The starting design was a 116-residue nanobody (VHH) modelled against a mostly helical surface of a bacterial CoA-binding domain-containing protein. All structures, and all judgments of whether a change strengthened, weakened or maintained binding, came from computation rather than measurement.

Target sequence: MKEYTLVMGASENVQRYSNMAVRKLLNYNHKVKAFGNREGEINSVAITKDLIPYTDIDTITLYLNPTNQKPFYDYILGLNPRRVIFNPGTENRELQGKLKNAGIEYEEACTLVLLSINKY

Starting nanobody sequence: QVQLQESGGGLVQPGGSLRLSCAASGDVSSIIFMGWYRQSPGKQRELVATILRSGVTYHVYSVKGRFTISRENAKNAWYLQMNSLKPEDTGVYYCHAEDINLRDSWGQGTQVTVSS

Backbone model:
Amino acid sequence: MKEYTLVMGASENVQRYSNMAVRKLLNYNHKVKAFGNREGEINSVAITKDLIPYTDIDTITLYLNPTNQKPFYDYILGLNPRRVIFNPGTENRELQGKLKNAGIEYEEACTLVLLSINKY
Amino acid sequence: QVQLQESGGGLVQPGGSLRLSCAASGDVSSIIFMGWYRQSPGKQRELVATILRSGVTYHVYSVKGRFTISRENAKNAWYLQMNSLKPEDTGVYYCHAEDINLRDSWGQGTQVTVSS
């Protein structure tokens, strides 16, 4: 069963929206994995630099700009989530086209807002 | 603790305009979300618009193009300009803030009534 949210672009810096997203997802009882460019930890969720081949990701929420998304296209497609969320500043028509071709849903939305309005 | 005070509600005809204001006081330095929710009769409180500390804004689809959220950092204030008002916009509007520790603060609400 796919239950996890993968936060891509996670950071230990509490001022970053990706950090708030991990913490808010946990507060709303969502299961969270975190990927970023530096290893670390947010509220007991490890941030890994490794491209772990998870089998249980429901949602990928992106906190990477389009340039920084490019190395991860195959990884994102290979995780085969139900959906990918493009947070503000991460919108990427090239990746969206690949997601559409693979039958993976996507939306342009702020994860923090979706949680606040109970639409996550 | 953050205290929020709204102003600017009232009775207006369809097609009219109102400007809501929210002033924040107390521990305002940690506020990340500044926004407005509304509650229509018989419905749950719903987000109308929010502006993040980064300047990113969100407006719910039903108000997009008609309402505009803005903020004035020097005054710790944010505003909702409400144009082209419709009867379905009627409700109690609440000023809202969420801080970096995910704590919510709410105003007491101001009535907006759009009726002939």

Residues were numbered sequentially along each chain, not by an antibody scheme. In the binder's CDR1, Ile32 lay against target Tyr17 and Met20, and Phe33 against Leu112. In CDR2, Leu52 and Ser54 also met target Tyr17, with Ser54 adding a backbone hydrogen bond. Arg53 hydrogen-bonded to target Gln15, while Val56 and Tyr58 rested on target Pro88 and Val113, respectively. Framework Leu47 touched target Ile117.

In CDR3, Glu98 formed a salt bridge with target Lys24. Ile100 contacted target Val14 and Gln15 and made a backbone hydrogen bond to Arg23, and Leu102 lay across target Met20, Arg23 and Lys24.

## Candidate 1: F33S

When edited by F33S, the binder was predicted to bind less strongly than the starting design. Phe33 in CDR1 had covered target Leu112, whereas the small, polar serine found no lasting partner. The lost nonpolar contact probably outweighed the new hydrogen bonds from binder Arg53 to target Gln15 and Tyr17. The change was discarded.

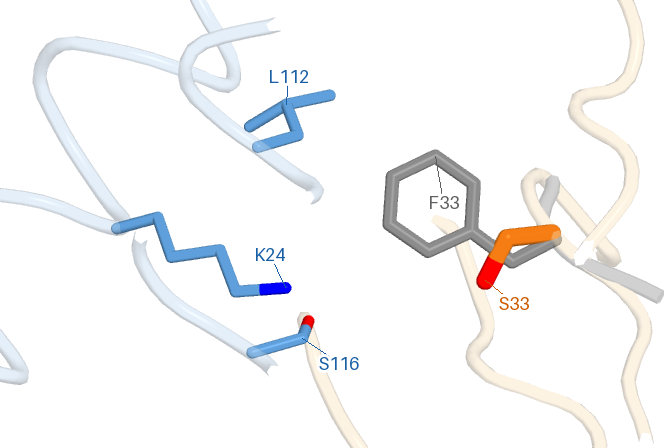
F33S is shown with the old side chain in gray, the new one in orange, and target Lys24, Leu112 and Ser116 in blue. Each close-up shows one of several predicted models, with close polar atoms joined by dashes; the text follows the consensus of the predictions, so the two can differ.

## Candidate 2: S54F

The S54F mutation compromised predicted affinity and was set aside. Phenylalanine at this CDR2 position still lay against target Tyr17 but lacked the backbone hydrogen bond that serine had made. Although binder Arg53 gained its own backbone bond to Tyr17, the bulky ring may have spoiled the loop's close fit.

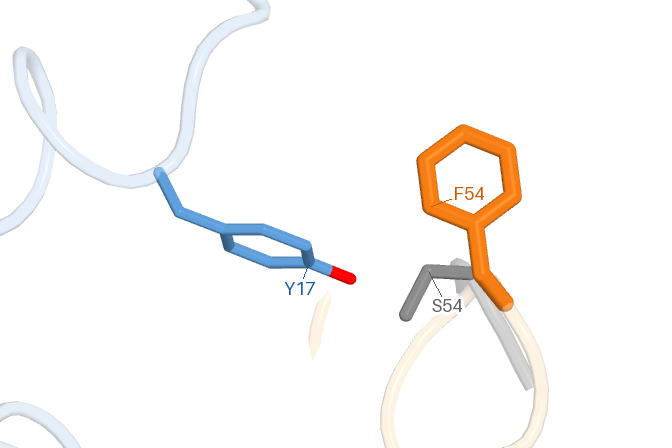
S54F is shown beside target Tyr17.

## Candidate 3: N101D

Computed binding after N101D was on par with that of the running best, and the change was not adopted. Both asparagine and aspartate at this CDR3 position only grazed target Arg23. The added negative charge produced no salt bridge, which may explain its lack of effect.

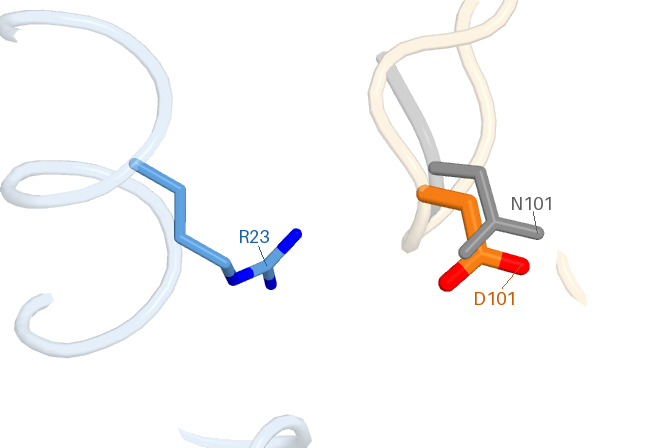
N101D is shown beside target Arg23.

## Candidate 4: E98W

The E98W variant was expected to show far weaker binding than the running best and was rejected. It replaced the CDR3 carboxylate that had paired with target Lys24 with a large, neutral ring. The variant could not be placed reliably on the target, so lost charge pairing and crowding remained only plausible explanations.

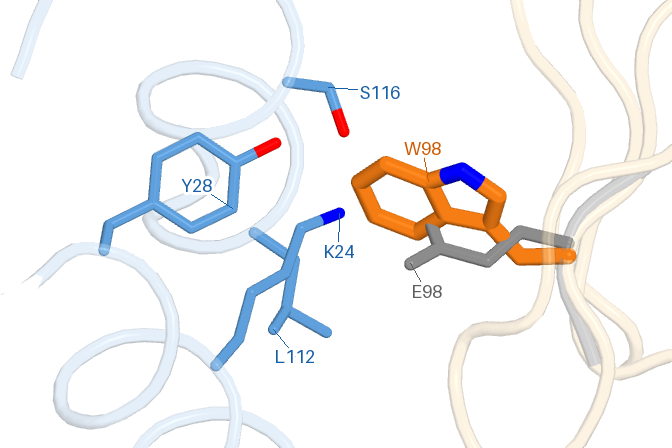
The E98W variant is overlaid on the earlier design's pose, with target Lys24, Tyr28, Leu112 and Ser116.

## Candidate 5: S54D and D104N

Relative to the running best, S54D with D104N made the nanobody a better predicted binder, and both changes were carried forward. In CDR2, Asp54 kept serine's packing and backbone bond with target Tyr17 and added another hydrogen bond to it. Neighboring Arg53 gained hydrogen bonds to the backbone of target Gln15 and, through its own backbone, to Tyr17.

Position 104 in CDR3 had no persistent target contact before or after. The richer CDR2 network was thus a plausible source of the gain, but neither change was tested alone.

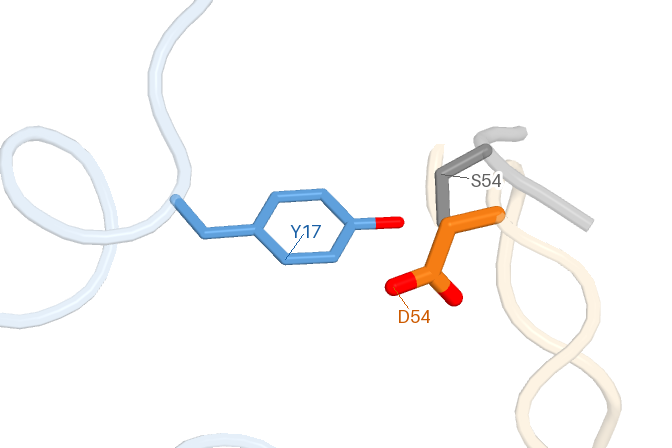
S54D is shown beside target Tyr17.

## Candidate 6: F33W and E98Y

With F33W and E98Y together, the binder was predicted to bind far less strongly, and neither change was kept. In the running best, Phe33 touched target Met20 and Leu112, while Glu98 touched Met20 and paired with Lys24. The variant yielded no dependable binding geometry. Removal of the acid was a likely factor, as with E98W, but the effect of the larger ring at position 33 could not be separated.

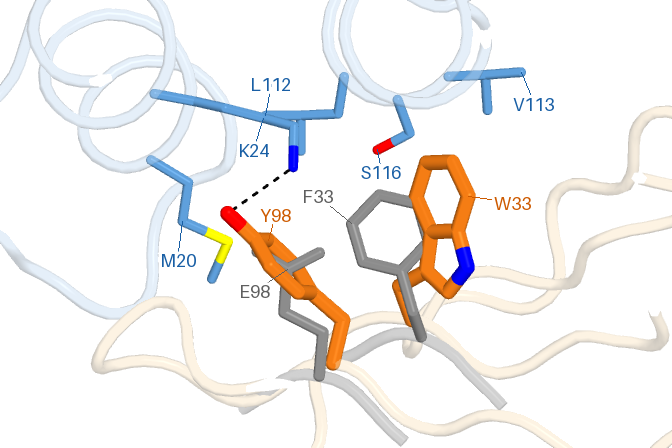
F33W and E98Y are shown with target Met20, Lys24, Leu112, Val113 and Ser116.

## Candidate 7: N101F

The N101F mutation boosted predicted affinity and became part of the running best. Like the asparagine before it, phenylalanine at this CDR3 position made only glancing contact with target Arg23. The contacts did not explain the improvement.

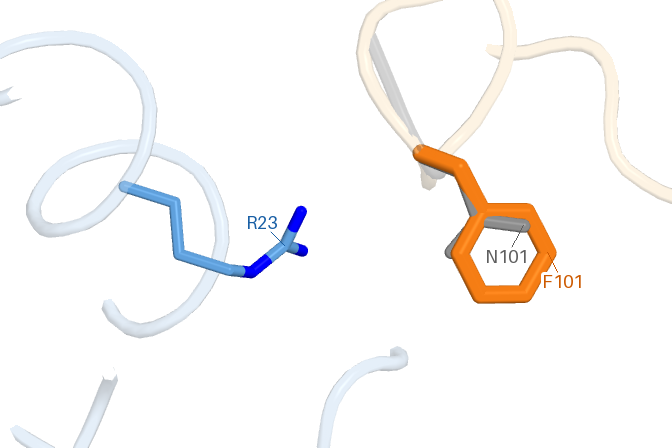
N101F is shown beside target Arg23.

## Candidate 8: I100V

Modelled binding after I100V was comparable to that of the running best, so Ile100 stayed. Isoleucine in CDR3 had contacted target Val14 and Met20, whereas valine, one carbon shorter, contacted Gln15. Both made the backbone hydrogen bond to target Arg23, which perhaps mattered more than the exact side-chain packing.

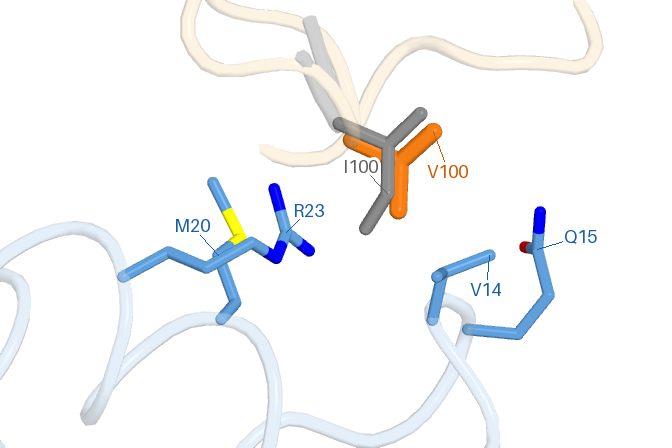
I100V is shown with target Val14, Gln15, Met20 and Arg23.

## Candidate 9: Y58D

The Y58D variant was expected to bind much more weakly than the running best and was dropped. Tyr58 in CDR2 had covered target Val113 and Ile117, but aspartate held no stable contact, and binder Phe33 also lost touch with target Met20. A short, charged side chain was presumably ill suited to this hydrophobic helical surface.

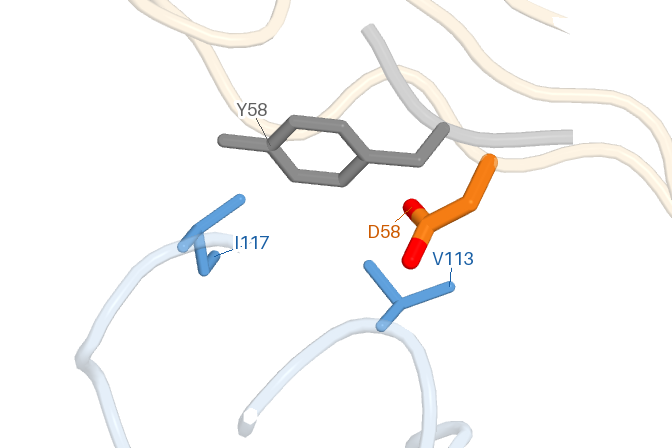
Y58D is shown with target Val113 and Ile117.

## Candidate 10: I32L and F33H

Relative to the running best, I32L with F33H gave a far poorer predicted binder, and the pair was rejected. In CDR1, Ile32 had rested on target Tyr17 and Met20, and Phe33 on Met20 and Leu112. No trustworthy placement emerged for the variant. Altered branching at position 32, a more polar ring at 33, or both could have disturbed this nonpolar cluster.

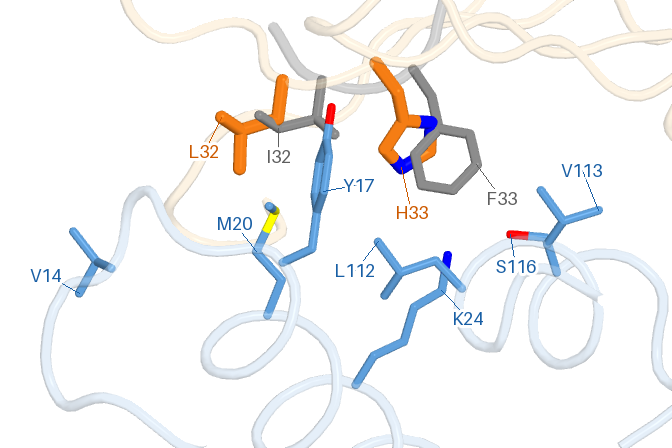
I32L and F33H are shown with target residues including Tyr17, Met20 and Leu112.

## Candidate 11: Y58L

When edited by Y58L, the binder was predicted to bind about as strongly as before, and Tyr58 was retained. Leucine kept the contact with target Val113 and exchanged Ile117 for Cys110, while binder Phe33 gained contacts with Cys110 and Val113. Together with Y58D, this suggested that the CDR2 site needed hydrophobic bulk but not necessarily an aromatic ring.

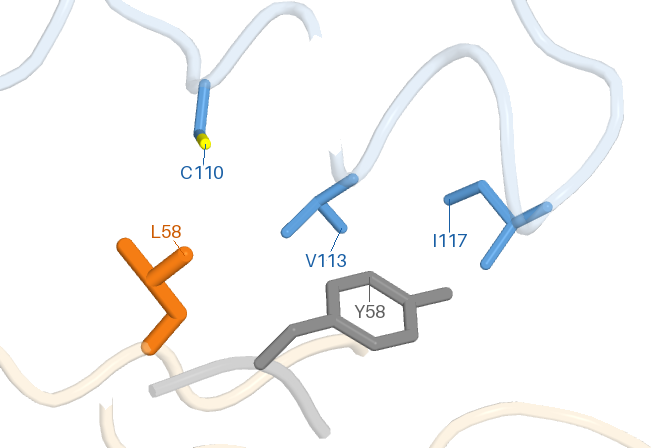
Y58L is shown with target Cys110, Val113 and Ile117.

## Candidate 12: I32Y

The I32Y mutation raised computed affinity and was carried forward. Tyrosine preserved the CDR1 contacts with target Tyr17 and Met20, reached Leu112, and hydrogen-bonded to Lys24. Binder Phe33 traded target Met20 and Leu112 for Val113, and binder Ile100 lost target Val14. A ring tipped with a hydroxyl appeared to suit this spot, where nonpolar surface bordered a charged amine.

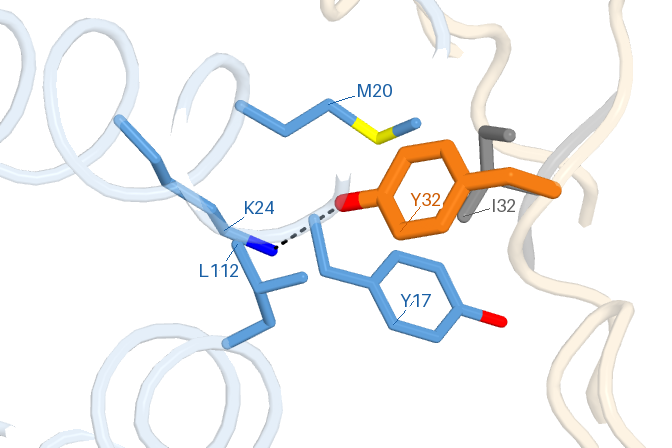
I32Y is shown with target Tyr17, Met20, Lys24 and Leu112.

## Candidate 13: F33N and E98D

Predicted binding after F33N and E98D was far worse than that of the running best, and both were discarded. Phe33 had lain against target Val113 and Ser116, whereas Asn33 merely brushed Ser116. Asp98 kept the salt bridge to target Lys24. Elsewhere, binder Thr50 gained contact with target Val113, and binder Asp54 lost a hydrogen bond to Tyr17. Loss of the ring was a plausible cause, given F33S, although the shorter acid could also have contributed.

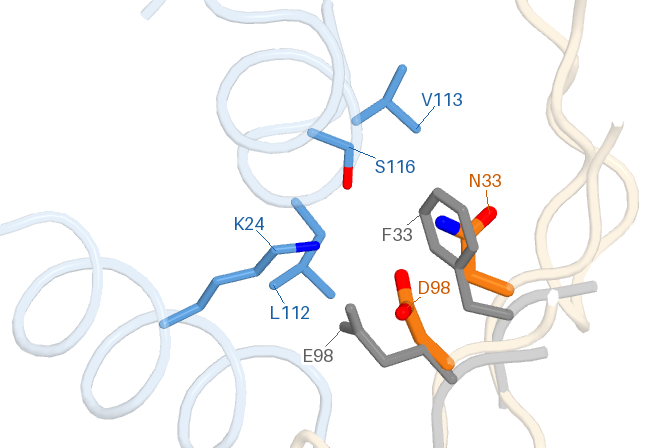
F33N and E98D are shown with target Lys24, Leu112, Val113 and Ser116.

## Candidate 14: Y32F

The Y32F variant was expected to show weaker binding than the running best, so Tyr32 remained. Without its hydroxyl, the CDR1 ring still met target Met20 and Leu112 but lost both the hydrogen bond to Lys24 and the contact with Tyr17. The hydroxyl thus seemed to contribute directly, and perhaps also by positioning the ring.

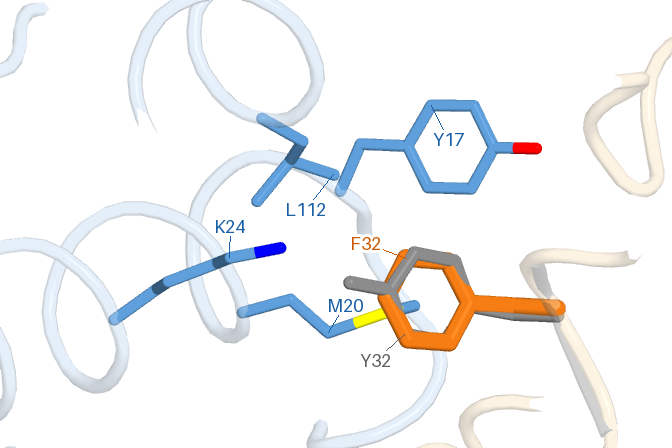
Y32F is shown with target Tyr17, Met20, Lys24 and Leu112.

## Candidate 15: L102Q

Relative to the running best, L102Q made the nanobody a much poorer predicted binder and was not kept. Leu102 in CDR3 had lain along target Arg23 and Lys24. Glutamine kept both contacts and added hydrogen bonds to target Asn27 and the Arg23 backbone, so the contacts alone did not account for the decline. Leucine may have better matched the aliphatic stems of arginine and lysine, while the new bonds may not have repaid the cost of stripping water from an amide.

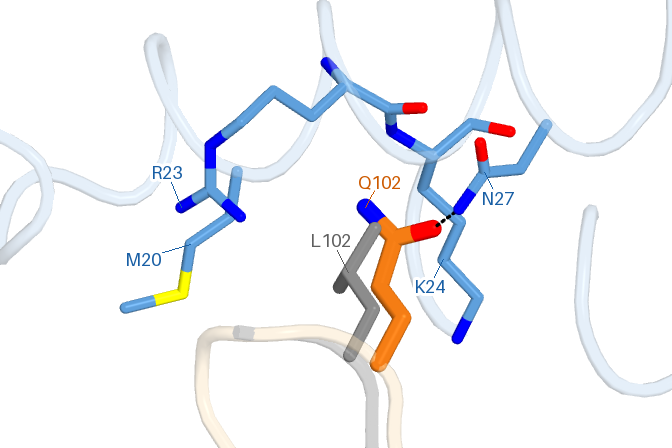
L102Q is shown with target Met20, Arg23, Lys24 and Asn27.

## Candidate 16: D54T

With D54T, the binder was predicted to bind less strongly, and Asp54 was retained. Threonine in CDR2 stayed against target Tyr17 but lost aspartate's hydrogen bonds to it, including the one from the backbone. As with S54F, packing alone appeared to be an inadequate substitute.

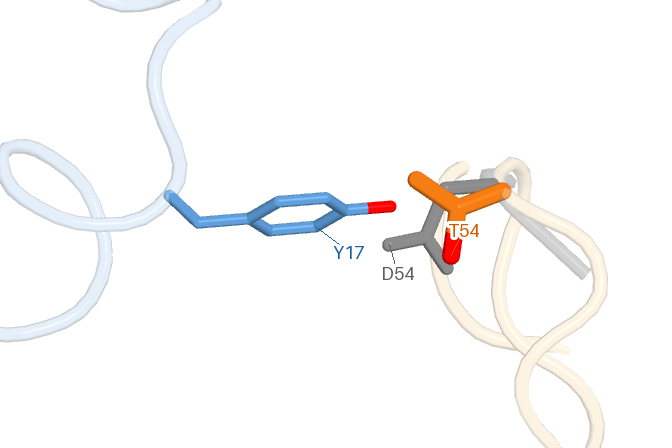
D54T is shown beside target Tyr17.

## Candidate 17: I100V

The I100V mutation, now tested alongside binder Tyr32, left predicted affinity essentially unchanged and was not adopted. Isoleucine and valine each contacted target Met20 and made the backbone hydrogen bond to Arg23. The extra carbon again seemed dispensable at this CDR3 position.

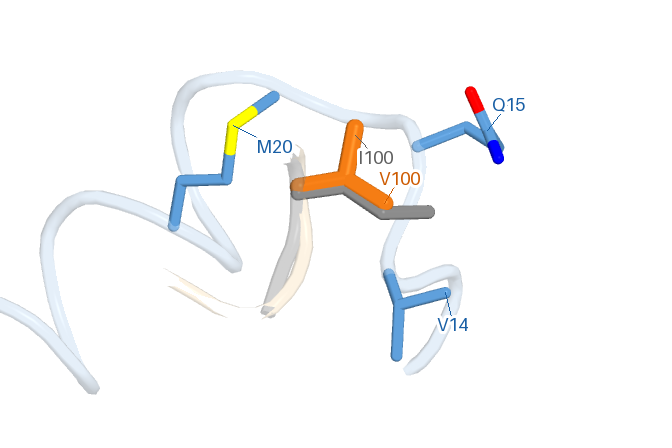
I100V is shown with target Val14, Gln15 and Met20.

## Final design and target preferences

The best design overall carried I32Y, S54D, N101F and D104N. It was predicted to bind far better than the starting design, and its interface was modelled with confidence.

Final nanobody sequence: QVQLQESGGGLVQPGGSLRLSCAASGDVSSIYFMGWYRQSPGKQRELVATILRDGVTYHVYSVKGRFTISRENAKNAWYLQMNSLKPEDTGVYYCHAEDIFLRNSWGQGTQVTVSS

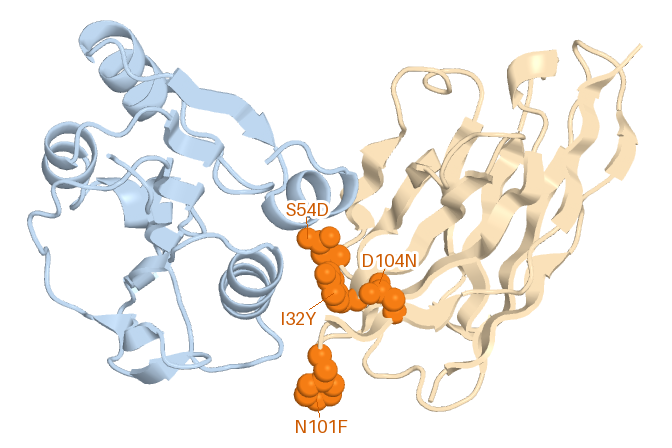
The final complex is shown with the target in pale blue, the binder in pale orange, and side chains that differ from the start as orange spheres.

The predictions favored nonpolar coverage of the target's helices, combined with a few well-placed polar groups. At binder position 32 they favored tyrosine, which spanned target Tyr17, Met20 and Leu112 and bonded to Lys24. Phe33 and a sizeable hydrophobic residue at 58, either tyrosine or leucine, covered the surface around target Val113, and Leu102 lay along target Arg23 and Lys24. The other polar anchors were Glu98, paired with target Lys24, and Arg53 and Asp54, which together bonded to target Gln15 and Tyr17. Binder position 100 accepted isoleucine or valine, and phenylalanine was preferred at 101 for no evident structural reason. Binder Leu47, Leu52, Arg53 and Val56 contacted the target but were never varied.

The predictions argued against small polar residues at binder positions 33 and 58, a polar amide at 102, removal of the Tyr32 hydroxyl, substitutions at 54 that gave up hydrogen bonding to target Tyr17, and bulky aromatic rings in place of Glu98.